Client: The target is a PepSY domain-containing protein from Rhodobacterales: MTRAIALIAAVLAGPALADDDCFVPMADWHPRAAVAEMAQDQGWTVRRIKIDDGCYEIKGRDQTGRRVEVKLHPGTLEVIEIEYDEEDDDD

The starting antibody Fv, numbered sequentially along each chain, is: VH: QVQLVQSGSELKKPGASVKVSCKASGYTFPANDMNWVRQAPGQGLEWMGWILASGSGPTYAQGFTGRFVFSLDTSVSTAYLQISSLKAEDTAVYYCARPLVVDDGDEITFHGLGVWGQGTTVTVSS VL: DIQMTQSPSTLSASVGDRVTITCRASQSVSNYLAWYQQKPGKAPKLLIYKASSLQSGVPSRFSGSGSGTEFTLTISSLQPDDFATYYCQQDYNTVYTFGQGTKLEIK

Predicted starting complex, target first:
């Protein structure tokens, strides 16, 4: 009885809270090709697609030529965040 | 590997129209844009613009905003360049080209023009 | 538009020579610069991307350097197959531009 309670508490501690913004099982992820298609549908010119903090991240330019970074939910491809960067982007 | 195969050479009279095709094959990853590049005889390379599959439409370089029309048919993986009201100065080789795609497992990046069609020669003469 | 200026316009060299071609941008393009080789009657071939990254299948005698406004393409030991025209191109913004080209001729 008491040993089961201690084990349940240890199991419920889960992984340490990471800075990951998305917690999506890998089986539920859209492929990176779908991310590229979604970006084209938005009129974005894509420079980079990567996985960061458990989310997809797109770096590129929007339909007006402004530099953007876009965070996407990998399971739904919904936009979580859009940031506009300065033109001085060396990466 | 991705290949771009363009339609054959064209001989046209001034005032006619031409439509150059560029078919992508072996393509497994949606590229960003299809670019068009012109090279007049004995001249350098000239970027004409690009087209995305999106509804935002094509982007044209300055000097190509009039008689030049880019289009896509994604159902057959084919891009088109149409030139109307042809002039002798339109005599050139026309290339389609796509970005280099680099996938290192952690990220995908896009650079320059890594894949080129073989070119289509359009000759406009009286 | 960002103007790209190459020098020299024509370069004569012998097999075995070390060759340097320069490309200057009218404003900073960071490292968003590519180099191409073109032989007569053929499509351009990408040699270098991201200023210094060697494209797959390109011989290691080719190298690129620079950032911002000044870039160089170097061929460390010229081979017969390297006689061609070379172009730089910026892909920094939504309007790409090529340099005017450098024709590399046998001396």
């Amino acid at each position: 009885m008491t040993r089961a309670i201690a084990l349940i508490a240890a199991v419920l501690a889960g992984p340490a809270l990471a800075d990951d913004d998305c917690f999506v099982p890998m089986a539920d992820w859209h492929p990176r090709a779908a991310v590229a298609e979604m970006a084209q549908d938005q009129g974005w010119t894509v420079r980079r697609i990567k996985i960061d903090d458990g989310c997809y991240e797109i770096k590129g330019r929007d339909q007006t030529g402004r530099r953007v970074e876009v965070k996407l939910h990998p399971g739904t491809l919904e936009v979580i965040e859009i940031e506009y960067d300065e033109e001085d982007d060396d990466d | 590997q991705v290949q771009l195969v363009q339609s054959g050479s064209e001989l046209k009279k001034p005032g006619a129209s031409v439509k150059v095709s560029c078919k992508a094959s072996g393509y497994t990853f949606p590229a960003n844009d299809m670019n068009w590049v012109r090279q007049a005889p004995g001249q350098g390379l000239e970027w004409m613009g690009w087209i995305l599959a999106s509804g935002s439409g094509p982007t044209y370089a300055q000097g190509f905003t009039g008689r030049f029309v880019f289009s896509l048919d994604t159902s057959v993986s084919t891009a088109y360049l149409q030139i109307s009201s042809l002039k002798a100065e339109d005599t050139a080789v026309y290339y389609c080209a796509r970005p280099l795609v680099v996938d290192d497992g952690d990220e995908i990046t896009f650079h320059g023009l890594g894949v080129w069609g073989q070119g289509t020669t359009v000759t406009v003469s009286s | 538009d960002i103007q790209m200026t190459q020098s020299p316009s024509t370069l004569s060299a012998s097999v075995g020579d070390r060759v340097t071609i320069t490309c200057r941008a009218s404003q900073s393009v960071s490292n968003y610069l590519a180099w191409y080789q073109q032989k007569p009657g053929k499509a351009p071939k990408l040699l270098i991307y991201k200023a210094s990254s060697l494209q797959s299948g390109v011989p290691s005698r080719f190298s690129g350097s620079g950032s911002g406004t000044e870039f160089t393409l170097t061929i460390s030991s010229l081979q017969p197959d390297d006689f061609a025209t070379y172009y730089c191109q910026q892909d920094y913004n939504t309007v790409y531009t090529f340099g005017q080209g450098t024709k590399l001729e046998i001396k």

Consultant: Every structure and outcome here is a model's prediction, not a measurement.

Client: The first trial is heavy Phe29 to His. What happens?

Consultant: Computed binding drops sharply. Phe29, in CDR-H1, rests against the target's helix at Arg32, Ala33 and Ala36, and with His no reliable pose emerges. A polar ring probably suits that largely nonpolar patch poorly. The starting design remains the template, our best so far.

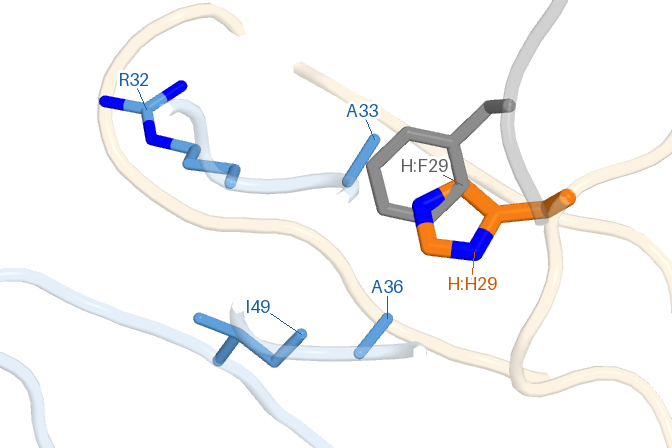
Heavy Phe29 to His, with the old side chain gray, the new one orange, and target Arg32, Ala33, Ala36 and Ile49 blue. Here and below, any dashes link polar atoms that lie close in one sampled model; the text goes by what most predictions agree on, which may be fewer bonds.

Client: What about heavy Ile108 to Val?

Consultant: Computed binding goes down. Like Ile, Val at this CDR-H3 position lies against target Arg32 and pairs backbone to backbone with target Ile49. Elsewhere, heavy Pro30 loses touch with target Glu37. The shorter side chain may fill the space less well.

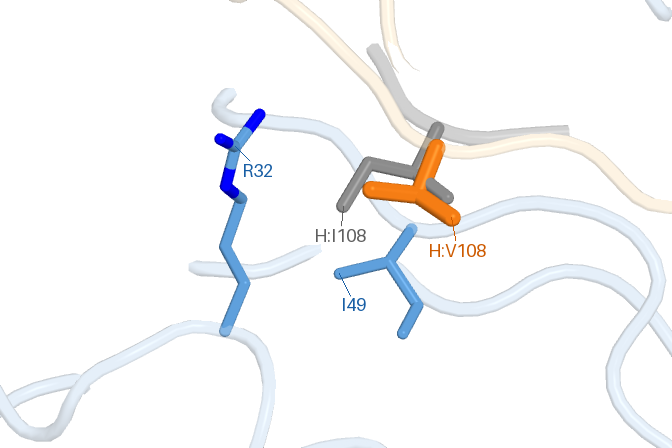
Heavy Ile108 to Val, with target Arg32 and Ile49.

Client: And heavy Ser54 to Tyr together with heavy Asp103 to Trp?

Consultant: The pair brings a large fall in computed binding. Ser54, in CDR-H2, hydrogen-bonds to the backbone of target Gln40 and sits against Asp41, while Asp103, in CDR-H3, forms a salt bridge with target Arg32. With bulky aromatics at both sites the model cannot place the antibody confidently, and this trial cannot divide the blame.

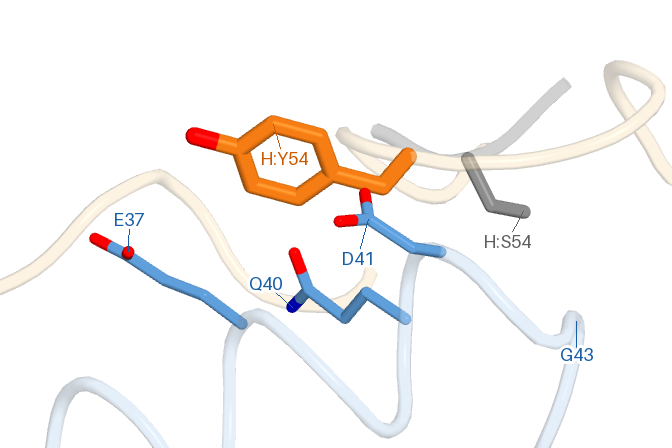
Heavy Ser54 to Tyr, overlaid on the earlier pose, with target Glu37, Gln40, Asp41 and Gly43.

Client: How does heavy Asp106 to Trp fare?

Consultant: It lowers computed binding. Either side chain at this CDR-H3 position only grazes target Lys50 and Ile51, so the large ring gains no real foothold there. The contacts do not explain the loss.

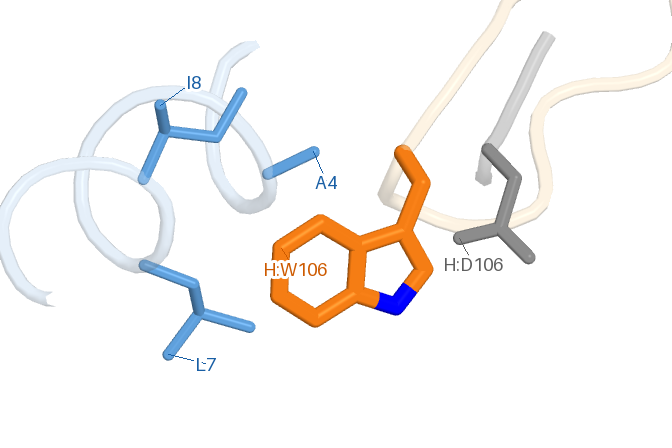
Heavy Asp106 to Trp, with target Ala4, Leu7 and Ile8.

Client: What does heavy Asn32 to Trp do?

Consultant: Computed binding goes down steeply. Asn32, in CDR-H1, only brushes target Gln40, yet the Trp variant has no dependable pose. The site may lack room for a larger, nonpolar group, or Asn may help shape the loop.

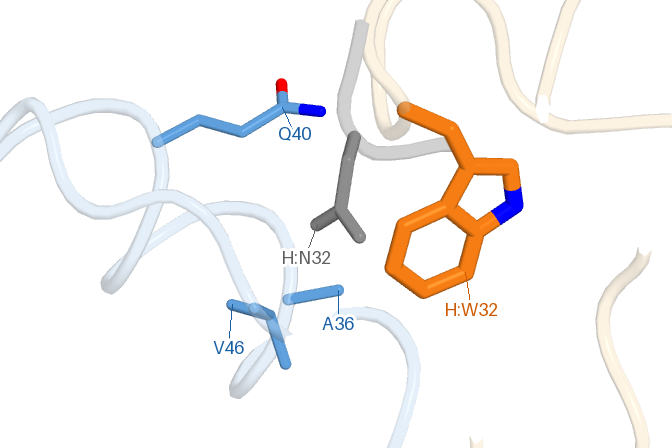
Heavy Asn32 to Trp, overlaid on the earlier pose, with target Ala36, Gln40 and Val46.

Client: Suppose heavy Asn32 to Leu is combined with heavy Ser54 to Ala?

Consultant: Computed binding goes down, and again the pose is uncertain. Both mutations remove polar groups near target Gln40, including the Ser54 hydroxyl that bonds to its backbone. That could be the cost, but either mutation might be responsible.

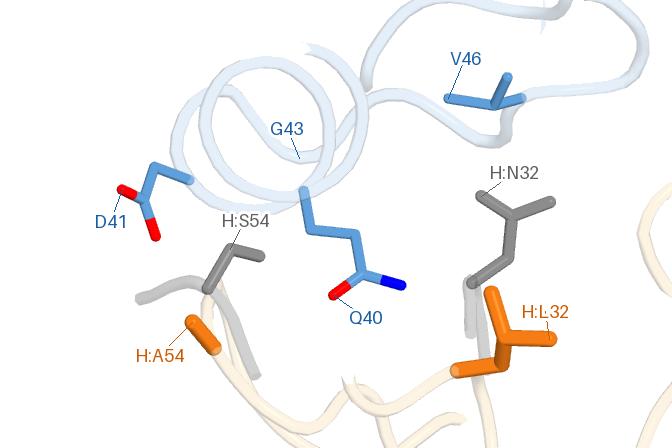
Heavy Ser54 to Ala and heavy Asn32 to Leu, with target Gln40, Asp41, Gly43 and Val46.

Client: Next is heavy Glu107 to Asp with light Asp91 to Tyr.

Consultant: Together they reduce computed binding. In CDR-H3, Glu107 lies along target Arg48 and Lys50, and Asp trades that packing for a salt bridge with Arg48. In CDR-L3, the backbone of Asp91 hydrogen-bonds to target Arg47, which Tyr hardly reaches. Losing an acid beside this basic strand may matter, though neither mutation is tested alone.

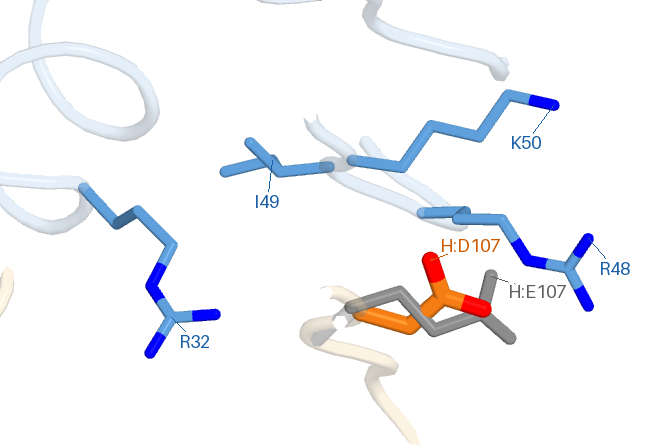
Heavy Glu107 to Asp, with target Arg32, Arg48, Ile49 and Lys50.

Client: What comes of heavy Ile108 to Gln?

Consultant: A steep decline in computed binding. Ile packs against target Arg32 and pairs with the Ile49 backbone, whereas Gln leaves the model without a trustworthy pose. Taken with Val, this suggests the site needs a nonpolar side chain of sufficient size.

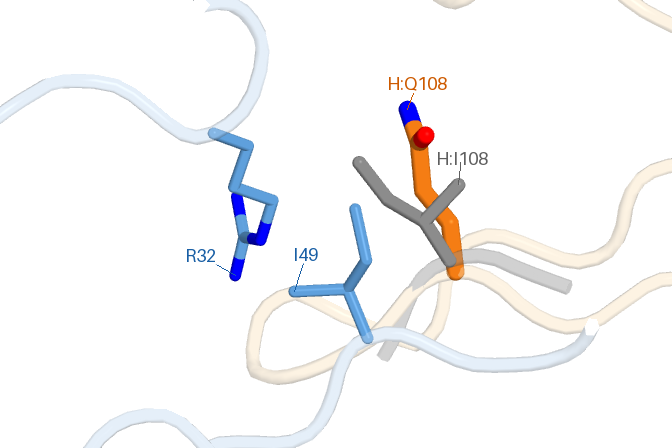
Heavy Ile108 to Gln, with target Arg32 and Ile49.

Client: And heavy Pro99 to Arg?

Consultant: Computed binding goes up by a large margin. Pro99, at the base of CDR-H3, has no lasting contact with the target. Arg hydrogen-bonds to the backbone of target Val46, and heavy Asn32 now settles against target Gln40. The long side chain probably brings a donor to a strand carbonyl that Pro cannot serve. This design becomes the template.

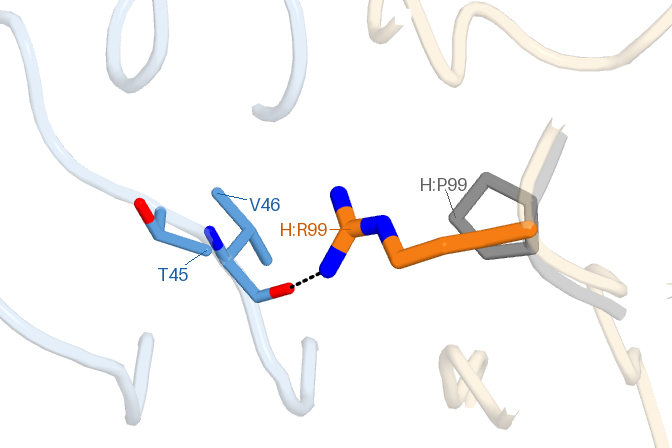
Heavy Pro99 to Arg, with target Thr45 and Val46.

Client: How about light Tyr92 to Leu plus light Asn93 to His?

Consultant: Against the new template, computed binding goes down. Leu keeps this CDR-L3 position's backbone hydrogen bond to target Arg61 but lacks the bonds Tyr makes to target Arg67 and Asp88. His93, like Asn, merely skims Arg61. The lost bonds might contribute, but the effect of His93 cannot be separated out.

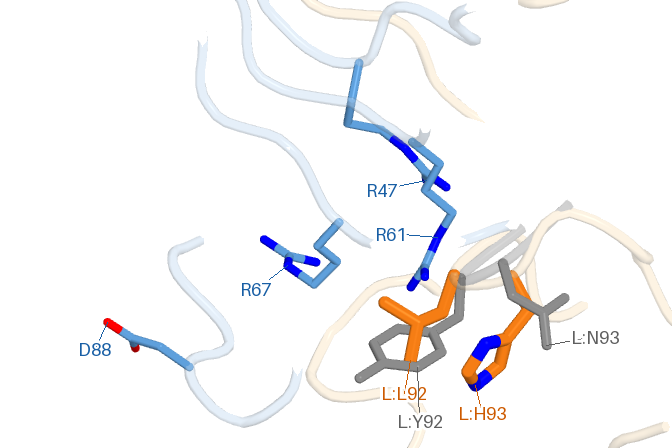
Light Tyr92 to Leu and light Asn93 to His, with target Arg47, Arg61, Arg67 and Asp88.

Client: What follows from heavy Ser54 to Asn with light Thr94 to Ile?

Consultant: Computed binding goes up. Ser54 has only a faint contact with target Gln40 and Asp41 in this template, as does Asn. In CDR-L3, Ile94 keeps Thr's packing on target Arg61 and extends it to Gly65, although light Tyr92 loses its bond to target Arg67. The wider nonpolar contact is a plausible reason, but the credit belongs to the pair. Both mutations enter the template.

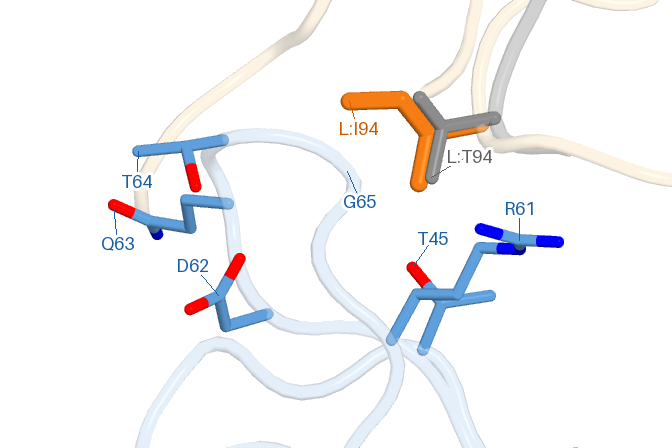
Light Thr94 to Ile, with target Thr45 and Arg61 through Gly65.

Client: Then what of light Ile94 to Trp?

Consultant: Computed binding falls a long way. Trp leaves target Gly65 and lies against Thr45, Arg47 and Arg61, and the pose shifts. Heavy Phe29 loses target Arg32, heavy Pro30 loses target Glu37, and heavy Glu107 loses the salt bridge it has in the template with target Arg48. The ring seems to fit only by displacing the rest of the interface.

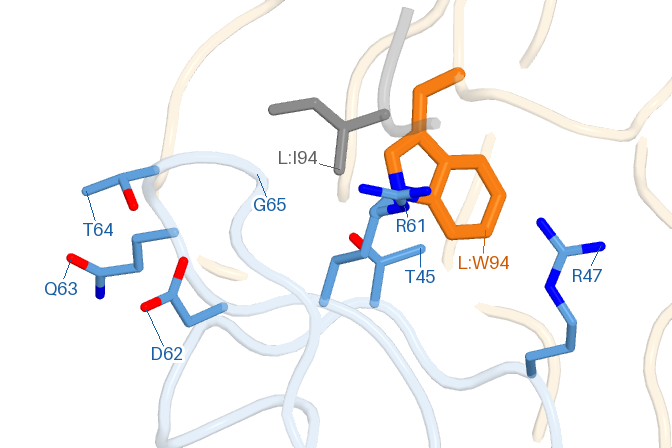
Light Ile94 to Trp, with target Thr45, Arg47 and Arg61 through Gly65.

Client: And light Tyr92 to Ser?

Consultant: Computed binding holds about level. Ser preserves the backbone hydrogen bond to target Arg61, though heavy Glu107's salt bridge with target Arg48 disappears. The ring appears dispensable in this template, which also cautions against blaming the earlier Leu and His result on losing Tyr alone. The template keeps Tyr.

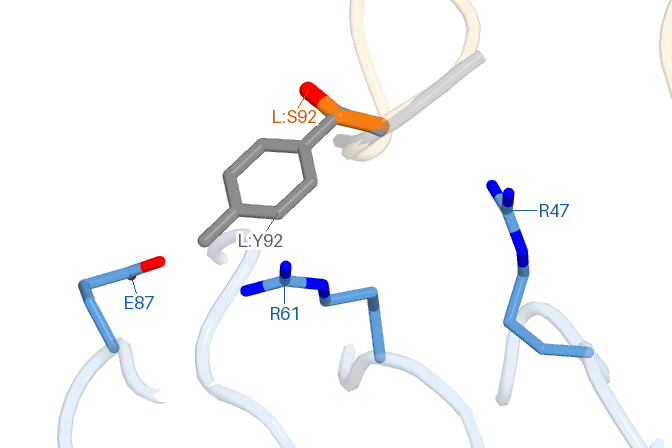
Light Tyr92 to Ser, with target Arg47, Arg61 and Glu87.

Client: What does heavy Phe29 to Leu give?

Consultant: Little change in computed binding. Where Phe covers target Arg32, Ala33 and Ala36, Leu only brushes Ala33, and heavy Pro30 slips off target Glu37. Set beside His, this suggests nonpolar character matters more than the ring, although the templates differ. Phe stays.

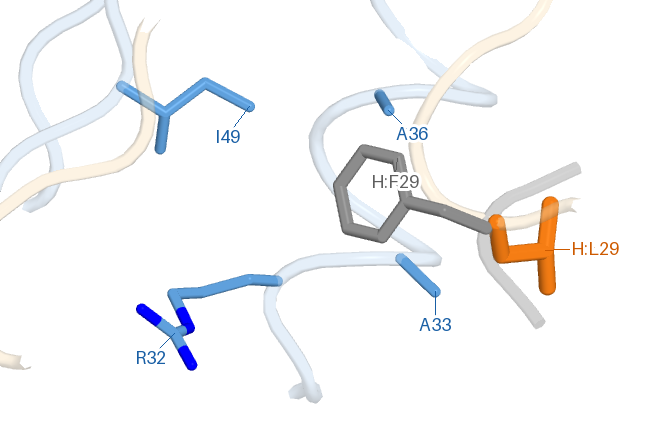
Heavy Phe29 to Leu, with target Arg32, Ala33, Ala36 and Ile49.

Client: How does heavy Asn54 to Tyr turn out?

Consultant: It sends computed binding sharply down. Asn sits lightly by target Gln40 and Asp41, while Tyr leans on Glu37. Light Tyr92 regains its bond to target Arg67, but heavy Phe29 loses target Ala36 and heavy Pro30 loses target Glu37. The ring probably crowds CDR-H1 off the helix, which could also account for the earlier loss with Tyr54 and Trp103.

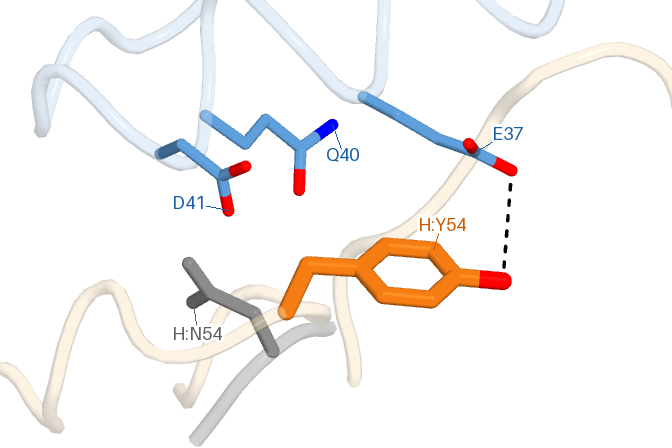
Heavy Asn54 to Tyr, with target Glu37, Gln40 and Asp41.

Client: What about heavy Asp103 to Asn?

Consultant: Computed binding is essentially unchanged. The salt bridge with target Arg32 becomes a hydrogen bond, while heavy Asn54 gains a backbone bond to target Gln40 and light Tyr92 a bond to target Arg67. A neutral polar partner seems adequate for Arg32, unless those gains mask a cost. The template retains Asp.

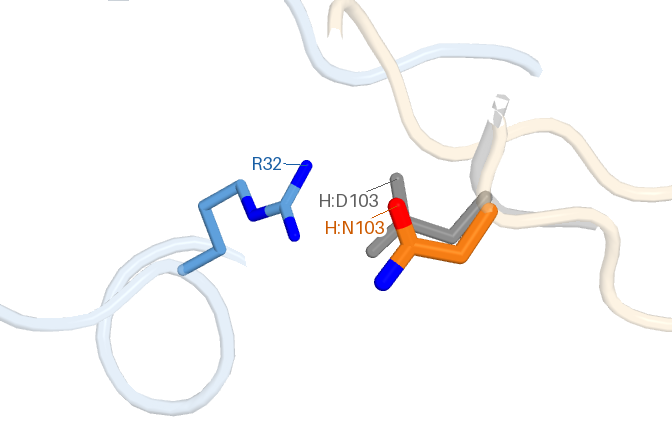
Heavy Asp103 to Asn, with target Arg32.

Client: And light Tyr32 to Glu?

Consultant: Computed binding stays about where it is. This CDR-L1 position exchanges Tyr's packing on target Arg47 for salt bridges with Arg47 and Arg67, and light Asn93 loses contact with target Arg61. The charge pairing may only repay the lost packing and the cost of shedding water. The mutation is not carried forward.

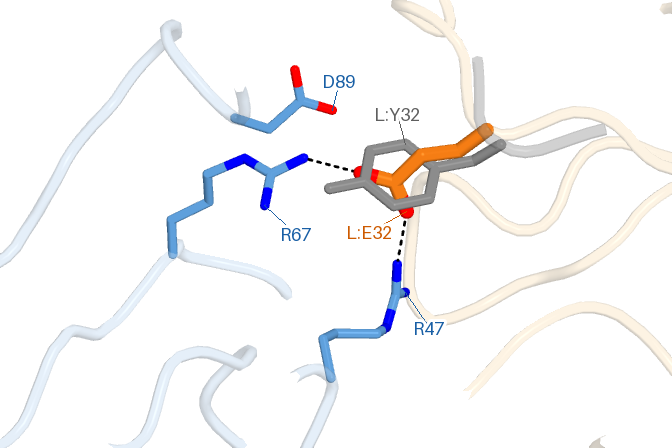
Light Tyr32 to Glu, with target Arg47, Arg67 and Asp89.

Client: What happens with heavy Asp33 to Asn?

Consultant: Computed binding goes up. Asp33, in CDR-H1, has no stable contact with the target, but Asn hydrogen-bonds to target Thr45, and heavy Asn54 gains a backbone bond to target Gln40. An amide can donate as well as accept hydrogen bonds and is easier to bury than a charge, which may explain the gain. Asn33 joins the template.

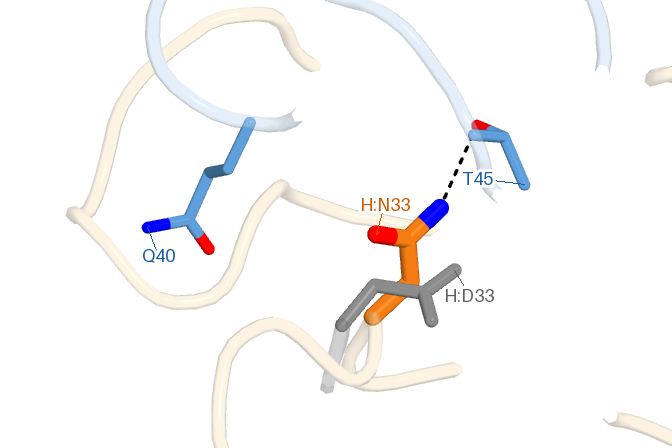
Heavy Asp33 to Asn, with target Gln40 and Thr45.

Client: Which design is best overall?

Consultant: The one carrying heavy Asp33 to Asn, heavy Ser54 to Asn, heavy Pro99 to Arg and light Thr94 to Ile. Its computed binding is far above the start's, and its interface is predicted with confidence: VH: QVQLVQSGSELKKPGASVKVSCKASGYTFPANNMNWVRQAPGQGLEWMGWILANGSGPTYAQGFTGRFVFSLDTSVSTAYLQISSLKAEDTAVYYCARRLVVDDGDEITFHGLGVWGQGTTVTVSS VL: DIQMTQSPSTLSASVGDRVTITCRASQSVSNYLAWYQQKPGKAPKLLIYKASSLQSGVPSRFSGSGSGTEFTLTISSLQPDDFATYYCQQDYNIVYTFGQGTKLEIK

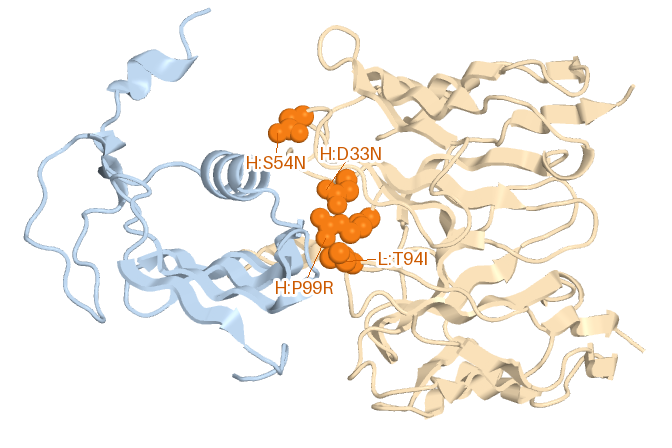
The whole final complex, with the target pale blue, the binder pale orange and side chains that differ from the start as orange spheres.

Client: So what does this target want from a binder?

Consultant: The predictions favor a CDR-H3 that pairs with the target's strand, with the backbones of heavy Ile108 and Phe110 bonded to target Ile49 and Arg47. Ile is preferred at heavy 108. Beside that pairing, they favor hydrogen-bonding side chains: heavy Arg99 for the backbone of target Val46, the largest gain, and heavy Asn33 for target Thr45.

Along the target's helix, they favor Phe or Leu at heavy 29, Asn at heavy 32, a compact polar residue at heavy 54, and Asp or Asn at heavy 103 facing target Arg32. In the light chain, CDR-L3 backbone bonds hold target Arg47 and Arg61, and a medium-sized nonpolar residue at light 94 fits against Arg61 and Gly65, though Ile's gain is shared with heavy Asn54. Light 92 tolerates Ser, and light 32 tolerates Glu.

The predictions argue against polar replacements at heavy 29 and 108, and against large aromatics at heavy 32, 54 and 106 or light 94. They also give little reason to chase salt bridges with the target's arginines, since neither trial that places a new one at the mutated site raises computed binding.